# Mutating a minibinder against a CARDB protein

The target is a CARDB protein from Negativicutes, and the sequence here may be a single domain of it. The site lies mostly on its beta strands, which present a mix of hydrophobic, polar and acidic side chains.

Target: MPSLINSPAAYSISSSNEGSLVEITITNNNASGGAALANFIVTAIYVGADTEYVWTQEVATLAAQASVTFDLSIDSETYNVANLHVGIAFLNTP

Starting minibinder, 72 residues: SEADKQSVKAQLDGFADDMLRRALKAAGGDPVLRKKVRRAIKRHRKNLHDEVDKLAKRLNLAGVPVTKGFQN

In silico complex, binder last:
């Protein structure tokens, strides 16, 4: 089961360590037909005892109820979700 | 616009602060890991600001359409 990292009302962020890959998934929680999330940055940092990893990705759009998944280059055998920190910054403002 | 860029940088500063707080909590009382966390976030905070400037140009946050001249 994916681990939930962040769940503000409009979106959720989860991670999984299935197979040999560490993944993060961003889901737009807006109701079907609702607003897309557009022009945002996803950034992740992982700091373990023997590991440091930073990752950033732009996303042009994510439709309501849609998800996008990214693979992270983190060793899945030693992965500890408590060491992973993911955030989103929206480039369009009020 | 300049206001939009500053809003994004403020969001990223908030990210860095929040990530620092959460990462330090996850590190618990391990002084080696806590030091790694502080160093890593300090170094990458600057890089995130640079990324915002690059991204703002690409995403037309200054009001210039990115697609002008590229409608193929």
């Amino acid at each position: 089961m994916p681990s939930l990292i962040n769940s503000p009302a409009a979106y959720s962020i989860s991670s999984s360590n299935e197979g040999s890959l560490v993944e993060i998934t961003i889901t737009n929680n807006n109701a079907s037909g609702g607003a897309a999330l557009a022009n945002f940055i996803v950034t992740a940092i992982y700091v373990g005892a023997d590991t440091e990893y930073v990752w950033t990705q732009e996303v042009a759009t994510l439709a309501a109820q849609a998800s996008v998944t990214f693979d992270l280059s983190i060793d899945s055998e030693t992965y500890n979700v408590a060491n992973l920190h993911v955030g989103i910054a929206f480039l369009n403002t009020p | 616009s300049e206001a939009d860029k500053q809003s994004v940088k403020a969001q990223l500063d908030g990210f860095a602060d929040d990530m620092l707080r959460r990462a330090l909590k996850a590190a618990g009382g391990d002084p080696v890991l806590r030091k790694k966390v502080r160093r890593a976030i300090k170094r990458h905070r600057k890089n995130l600001h640079d990324e915002v400037d690059k991204l703002a140009k690409r995403l037309n946050l200054a009001g210039v359409p990115v697609t002008k001249g590229f409608q193929n």

All structures and binding outcomes here are predicted by computation, and none is measured in an assay. Each design mutates the binder and is compared with the parent, the best design so far.

## Lysine in place of Arg39, serine in place of Glu51

Does this pair disrupt the binder's association with the target?

Result: No, predicted association is greatly promoted, and this design becomes the parent.

The starting binder has no reliable placement on the target. Now its second helix docks, with Lys39 forming a salt bridge to target Glu52 and Ser51 hydrogen bonding to target Glu58. The old glutamate may have repelled Glu58, but this design cannot separate the two mutations.

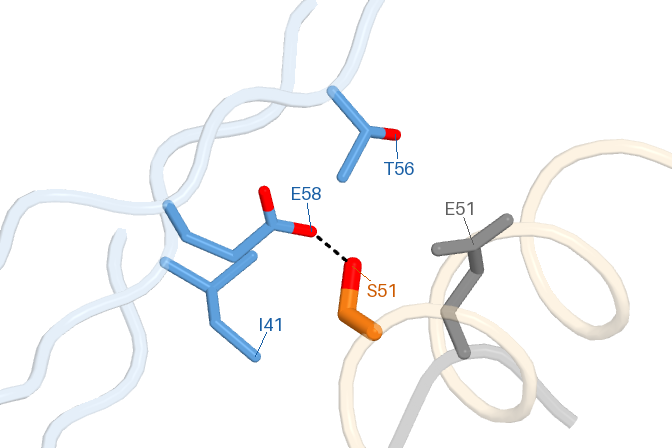
Serine in place of Glu51 beside target Ile41, Thr56 and Glu58, with the old side chain gray, the new one orange and target residues blue. Dashes in these pictures mark polar contacts in a single prediction; only those that persist from model to model count as bonds in the text.

## Arginine in place of Ala26

How does this mutation rate for binding?

Result: Most likely neutral, by prediction. The parent stays.

Ala26, in the first helix, only grazes target Ala82 and His85. Arginine rests against both and hydrogen bonds to target Asn83 and the Ala82 backbone. The cost of immobilizing a long side chain may offset these gains.

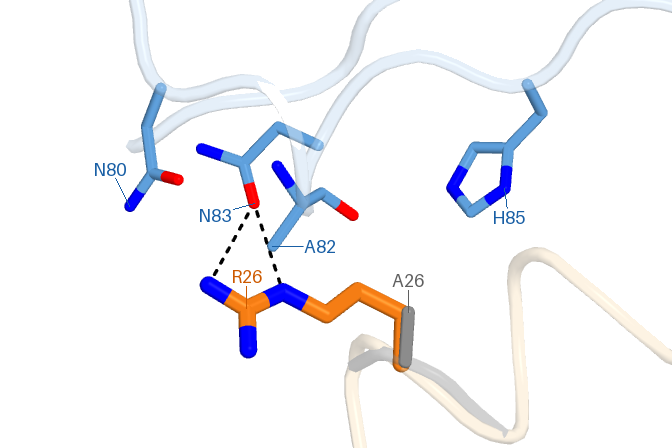
Arginine in place of Ala26, with target Ala82, Asn83 and His85.

## Tyrosine in place of Gln71

Is this variant better, worse or a tie?

Result: A predicted tie, so glutamine stays.

In the binder's tail, either residue touches target Ile13, hydrogen bonds to Ser15 and pairs backbones with Val86. The ring adds packing on target Ser14, Ser15 and Val86, perhaps balanced by losses elsewhere, including binder Phe70 leaving target Gly87.

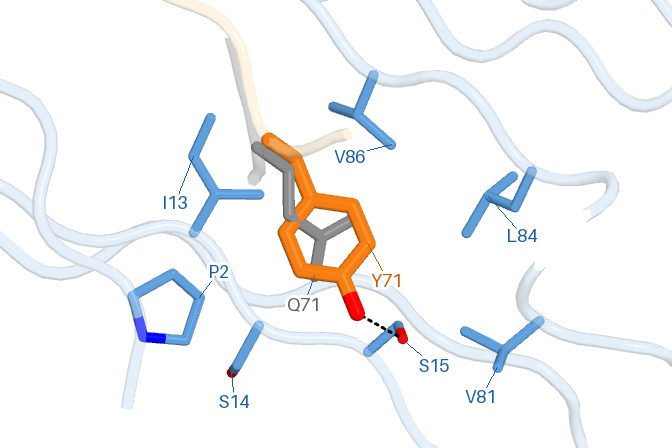
Tyrosine in place of Gln71, with target Ile13, Ser14, Ser15 and Val86.

## Alanine in place of Leu12

Does this mutation disrupt association?

Result: Yes, predicted association is severely disrupted. Leucine stays.

Leu12, in the first helix, only brushes target Ile41 and Ala89, and alanine makes no lasting contact. Yet the binder shifts, and its Phe15 and Val64 lose target Ile88 and Leu91, respectively. Leucine may brace the binder's own fold.

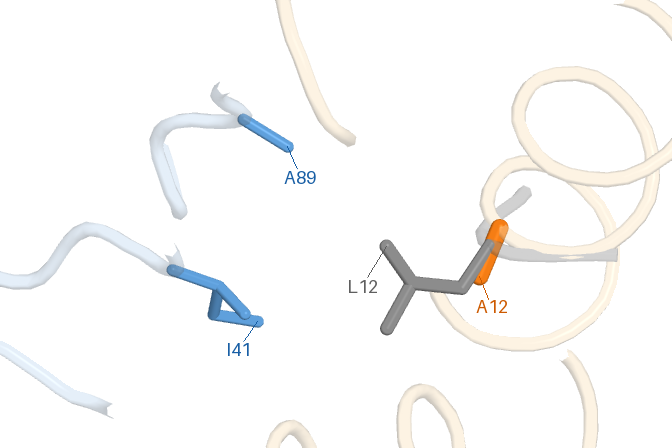
Alanine in place of Leu12, with target Ile41 and Ala89.

## Phenylalanine in place of Leu59

How does this swap rate for binding?

Result: Probably neutral in the prediction, leaving the parent unchanged.

Leu59 sits in a loop against target Asn39 and Thr93. Phenylalanine keeps only Asn39, while binder Leu48 gains target Ile41, an apparently even trade.

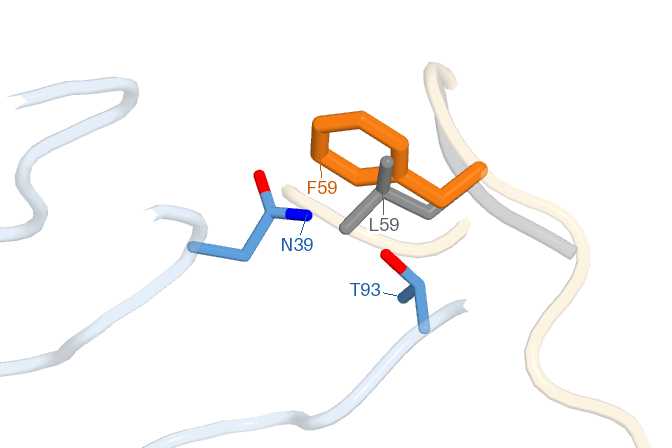
Phenylalanine in place of Leu59, with target Asn39 and Thr93.

## Lysine in place of His44, leucine in place of Gln71

Better, worse or a tie for this pair?

Result: Worse, as modelled. Neither is kept.

His44, in the second helix, lies on target Thr43 and Ile45. Lysine keeps both, reaches target Val54, and hydrogen bonds to Thr43 and the backbones of Ala44 and Trp55. Leu71 gives up the hydrogen bond to target Ser15. Either that loss or partial burial of lysine's charge could be responsible.

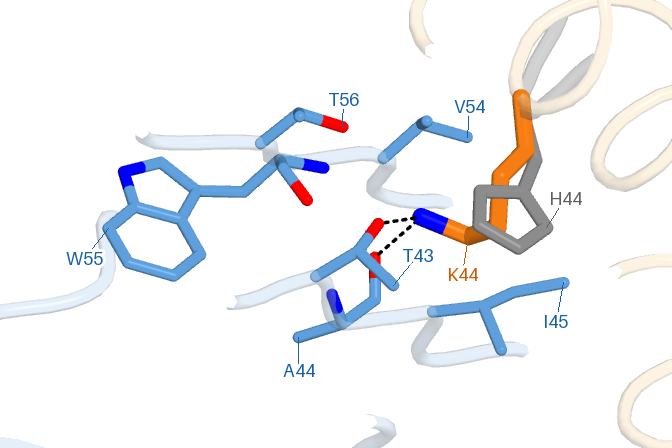
Lysine in place of His44, with target Thr43, Ala44, Ile45, Val54 and Trp55.

## Isoleucine in place of Lys36, glutamate in place of Leu59

Do these mutations disrupt association?

Result: Yes, computed association suffers, and the parent stands.

In the second helix, isoleucine gains packing on target Val47 but cannot keep lysine's salt bridge to target Glu52. Glu59 loses target Thr93, and nearby binder Pro65 loses its backbone bond to target Asn92. The missing charge pair and the loosened loop are both plausible causes.

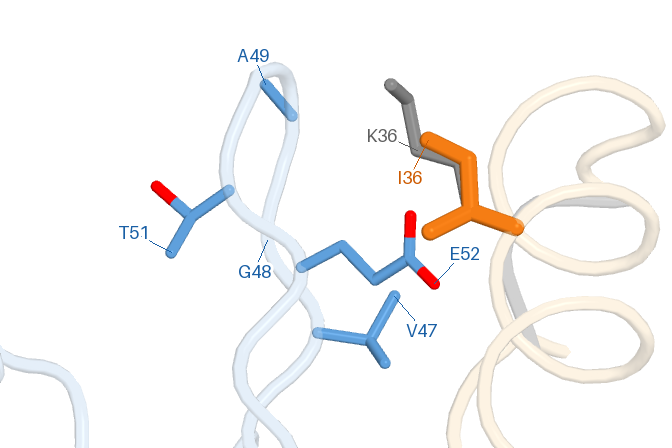
Isoleucine in place of Lys36, with target Val47 and Glu52.

## Valine in place of Phe15, asparagine in place of Gly69

How does this combination rate for binding?

Result: Most likely harmful, by prediction. Both are dropped.

From the first helix, Phe15 covers target Gly87, Ile88 and Ala89, whereas valine reaches only Gly87. In the binder's strand, Asn69 loses glycine's backbone bond to target Ile88, and the binder shifts. Both mutations withdraw contacts from the same target strand, so either could matter.

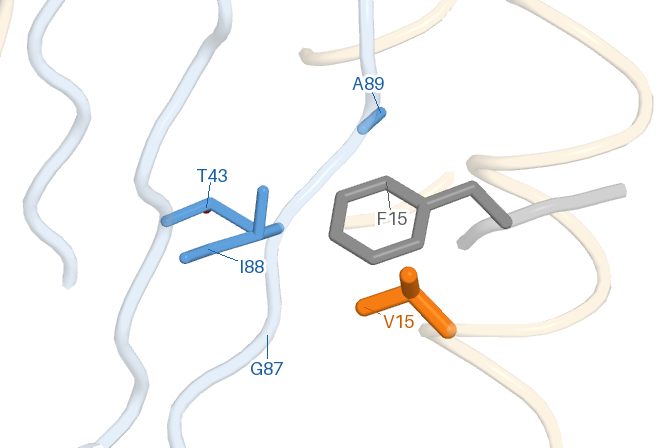
Valine in place of Phe15, with target Gly87, Ile88 and Ala89.

## Histidine in place of Leu55

Does this design come out better, worse or tied?

Result: Tied in the prediction, so leucine stays.

Late in the second helix, Leu55 touches target Ile41 and Glu58. Histidine meets target Leu91 instead, while binder Leu48 picks up Ile41, possibly compensating.

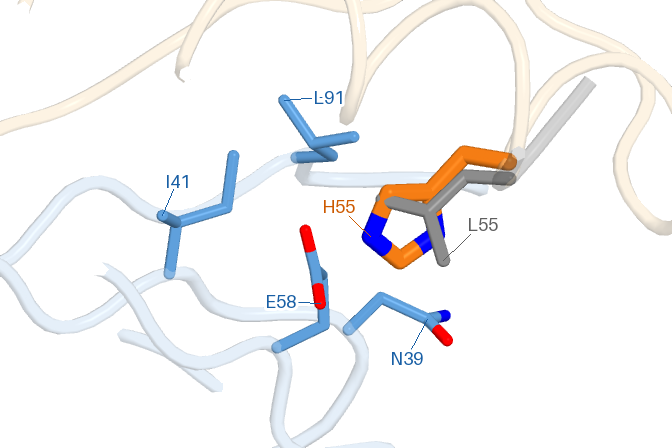
Histidine in place of Leu55, with target Ile41, Glu58 and Leu91.

## Arginine in place of Lys39, proline in place of Lys68

Does this pair disrupt association?

Result: No, predicted association is essentially unaffected. The parent stays.

Arginine preserves the salt bridge to target Glu52. Position 68, in the binder's strand, only skims target Ile88 and Ala89 with either residue. Tolerating arginine's return suggests that Ser51 drives the first design's gain, though the accompanying proline prevents a clean comparison.

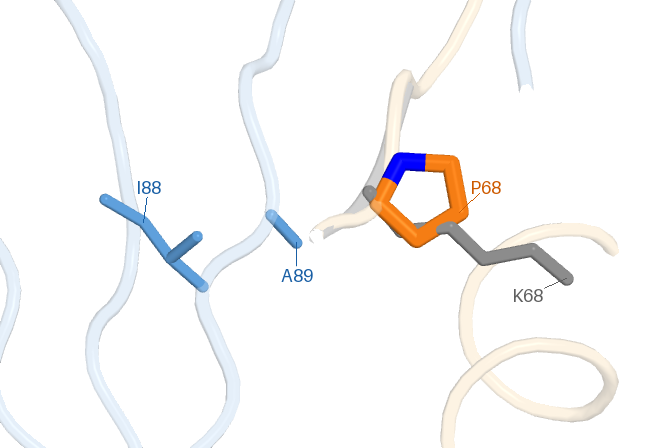
Proline in place of Lys68, with target Ile88 and Ala89.

## Methionine in place of His44

How does this mutation rate for binding?

Result: Most likely beneficial, by prediction. It joins Lys39 and Ser51 in the new parent.

Methionine lies on target Thr43 and Ile45, just as histidine does. Around it, binder Met19 gains target Gly87, binder Ala40 gains target Ile45, and binder Asn47 hydrogen bonds to target Thr56, although binder Phe70 leaves Gly87. A flexible, nonpolar side chain may let both helices settle more snugly.

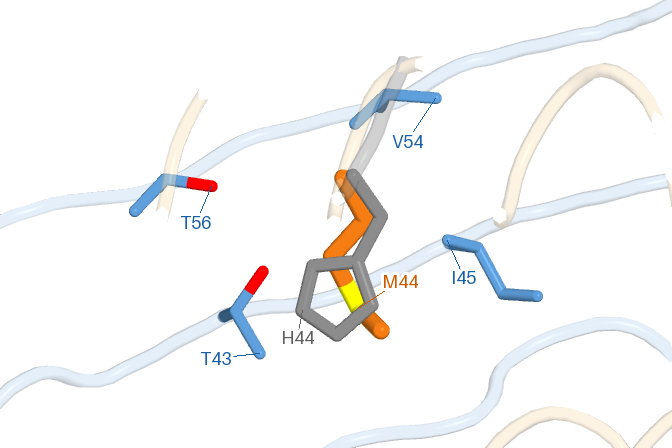
Methionine in place of His44, with target Thr43, Ile45, Val54 and Thr56.

## Tyrosine in place of Leu48

Is this variant better, worse or a tie?

Result: Predicted to be worse, and not kept.

Leu48, in the second helix, scarcely reaches target Ile41 and Thr56. Tyrosine presses on Ile41, but binder Phe15, Met19 and Ala40 lose target Thr43, Gly87 and Ile45, respectively. The larger ring may prop the surfaces apart.

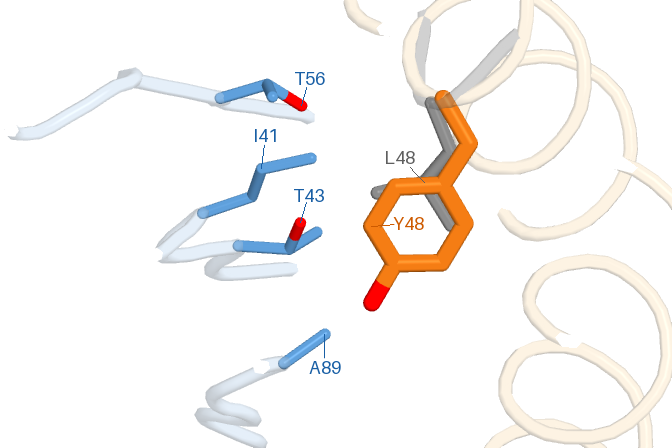
Tyrosine in place of Leu48, with target Ile41, Thr43 and Thr56.

## Glutamine in place of Thr67

Does this swap disrupt association?

Result: No, modelled association is about the same. Threonine stays.

Both strand residues pair backbones with target Phe90 and hydrogen bond to target Asn92. Glutamine adds packing that extends to target Ile5 and Asn6, but binder Val64 and Pro65 give up some contact with Asn92, perhaps cancelling the gain.

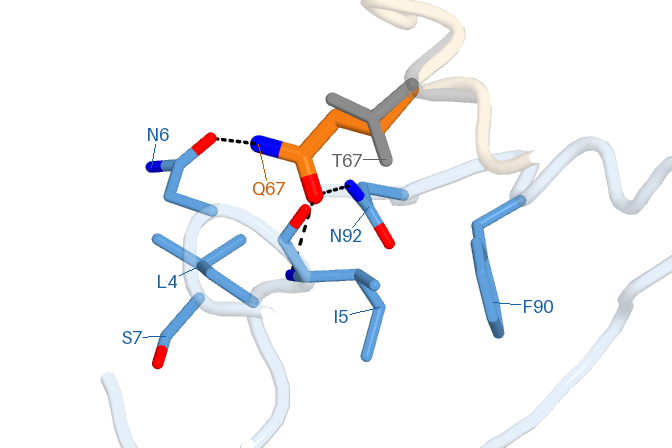
Glutamine in place of Thr67, with target Ile5, Asn6, Phe90 and Asn92.

## Glutamate in place of Ala23

How does this change rate for binding?

Result: Probably harmful, as computed. Alanine stays.

Ala23, in the first helix, rests on target His85. Glutamate adds a hydrogen bond there and reaches target Ile45, while binder Asn47 loses its bond to target Thr56. Placing a charge beside hydrophobic Ile45 may cost more than the new bond repays.

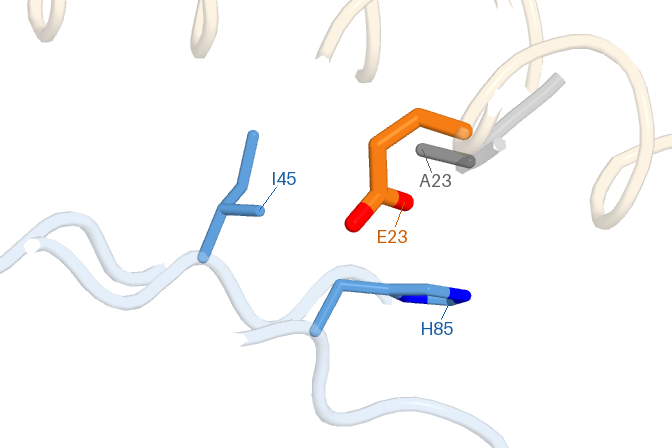
Glutamate in place of Ala23, with target Ile45 and His85.

## Methionine in place of Leu33, tyrosine in place of Lys36

Better, worse or a tie for these two?

Result: A predicted tie. The parent stands.

Early in the second helix, methionine keeps leucine's contact with target Gly48 and adds Val47. Tyr36 retains target Val47 but loses Glu52, which now forms a salt bridge with binder Arg43. That replacement may explain why Lys36 is dispensable here.

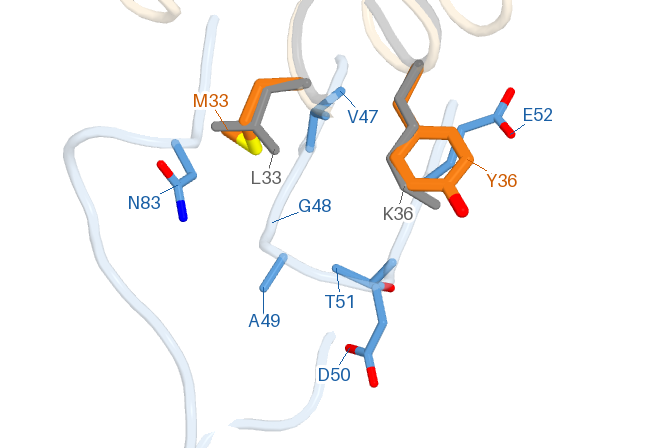
Methionine in place of Leu33 and tyrosine in place of Lys36, with target Val47, Gly48 and Glu52.

## Alanine in place of Phe15, asparagine in place of Leu33

Do these mutations disrupt association?

Result: Yes, predicted association is badly disrupted. Neither is kept.

Ala15 loses the ring's contacts with target Thr43 and Gly87 through Ala89, meeting target Leu4 as the binder shifts. Asn33 only grazes target Val47 and Gly48. Both designs that shrink Phe15 move the binder and fare worse, which implicates the ring, although each carries a second mutation.

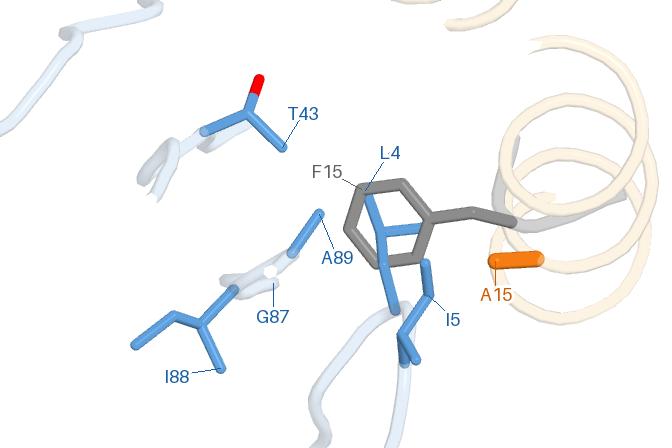
Alanine in place of Phe15, with target Leu4, Thr43, Gly87, Ile88 and Ala89.

## Phenylalanine in place of both Met19 and Leu48

How does this pair rate for binding?

Result: Most likely harmful, by prediction. The parent stays.

In the first helix, Phe19 keeps methionine's contacts with target His85 through Gly87 and adds Thr43 and Ile45. Phe48 lies against target Ile41, Thr43 and Thr56, where leucine makes little contact. However, binder Ala23 loses target His85, and binder Ser51 and Leu55 lose target Ile41, suggesting overcrowding.

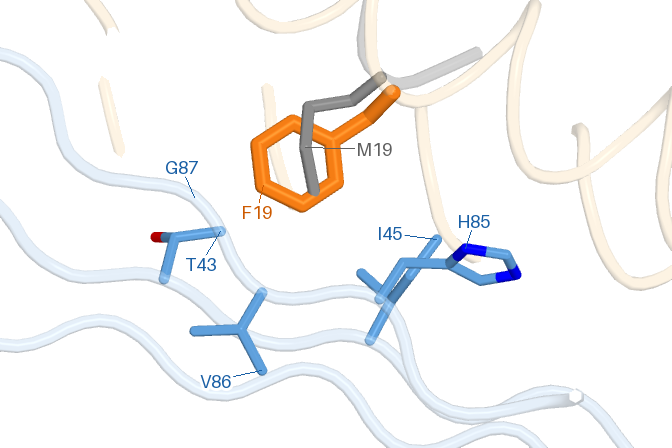
Phenylalanine in place of Met19, with target Thr43, Ile45, His85, Val86 and Gly87.

## What this target wants from a binder

The best design has lysine in place of Arg39, methionine in place of His44 and serine in place of Glu51. Its predicted binding is far better than the starting design's, with a confidently modelled interface.

Final design: SEADKQSVKAQLDGFADDMLRRALKAAGGDPVLRKKVRKAIKRMRKNLHDSVDKLAKRLNLAGVPVTKGFQN

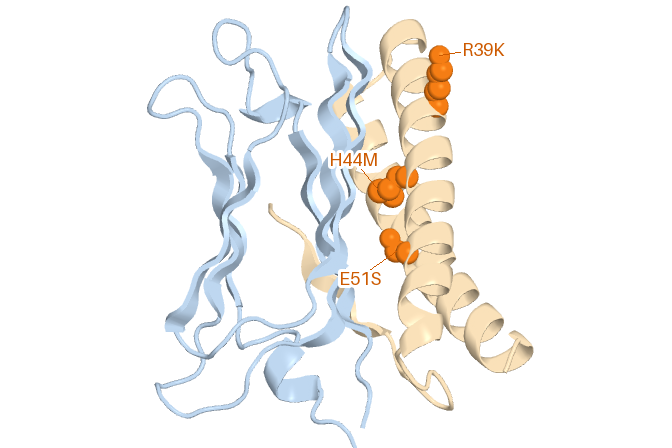
The final complex, with the target pale blue, the binder pale orange and side chains that differ from the start as orange spheres.

The predictions favor two helices laid across the target's strands around a nonpolar center. Binder Met44 covers target Thr43 and Ile45, while the binder's aromatic Phe15, flexible Met19 and small Ala23 line target His85 through Ala89. Binder Leu12 appears to support this arrangement despite little direct contact. Alongside, binder positions 65, 67, 69 and 71 pair backbones with target Asn92, Phe90, Ile88 and Val86, with some side chain freedom at 67 and 71.

Near the target's acids, the predictions favor a positive residue facing Glu52, with lysine or arginine serving at binder position 39, and apparently a small, neutral hydrogen bonder at binder position 51 facing Glu58.

They disfavor alanine at binder position 12, glutamate at 23 and tyrosine at 48. Paired mutations also caution against shrinking binder Phe15, replacing Gly69 or putting a charge at 44. Extra contacts from one side chain often bring no predicted benefit, especially when its neighbors lose theirs.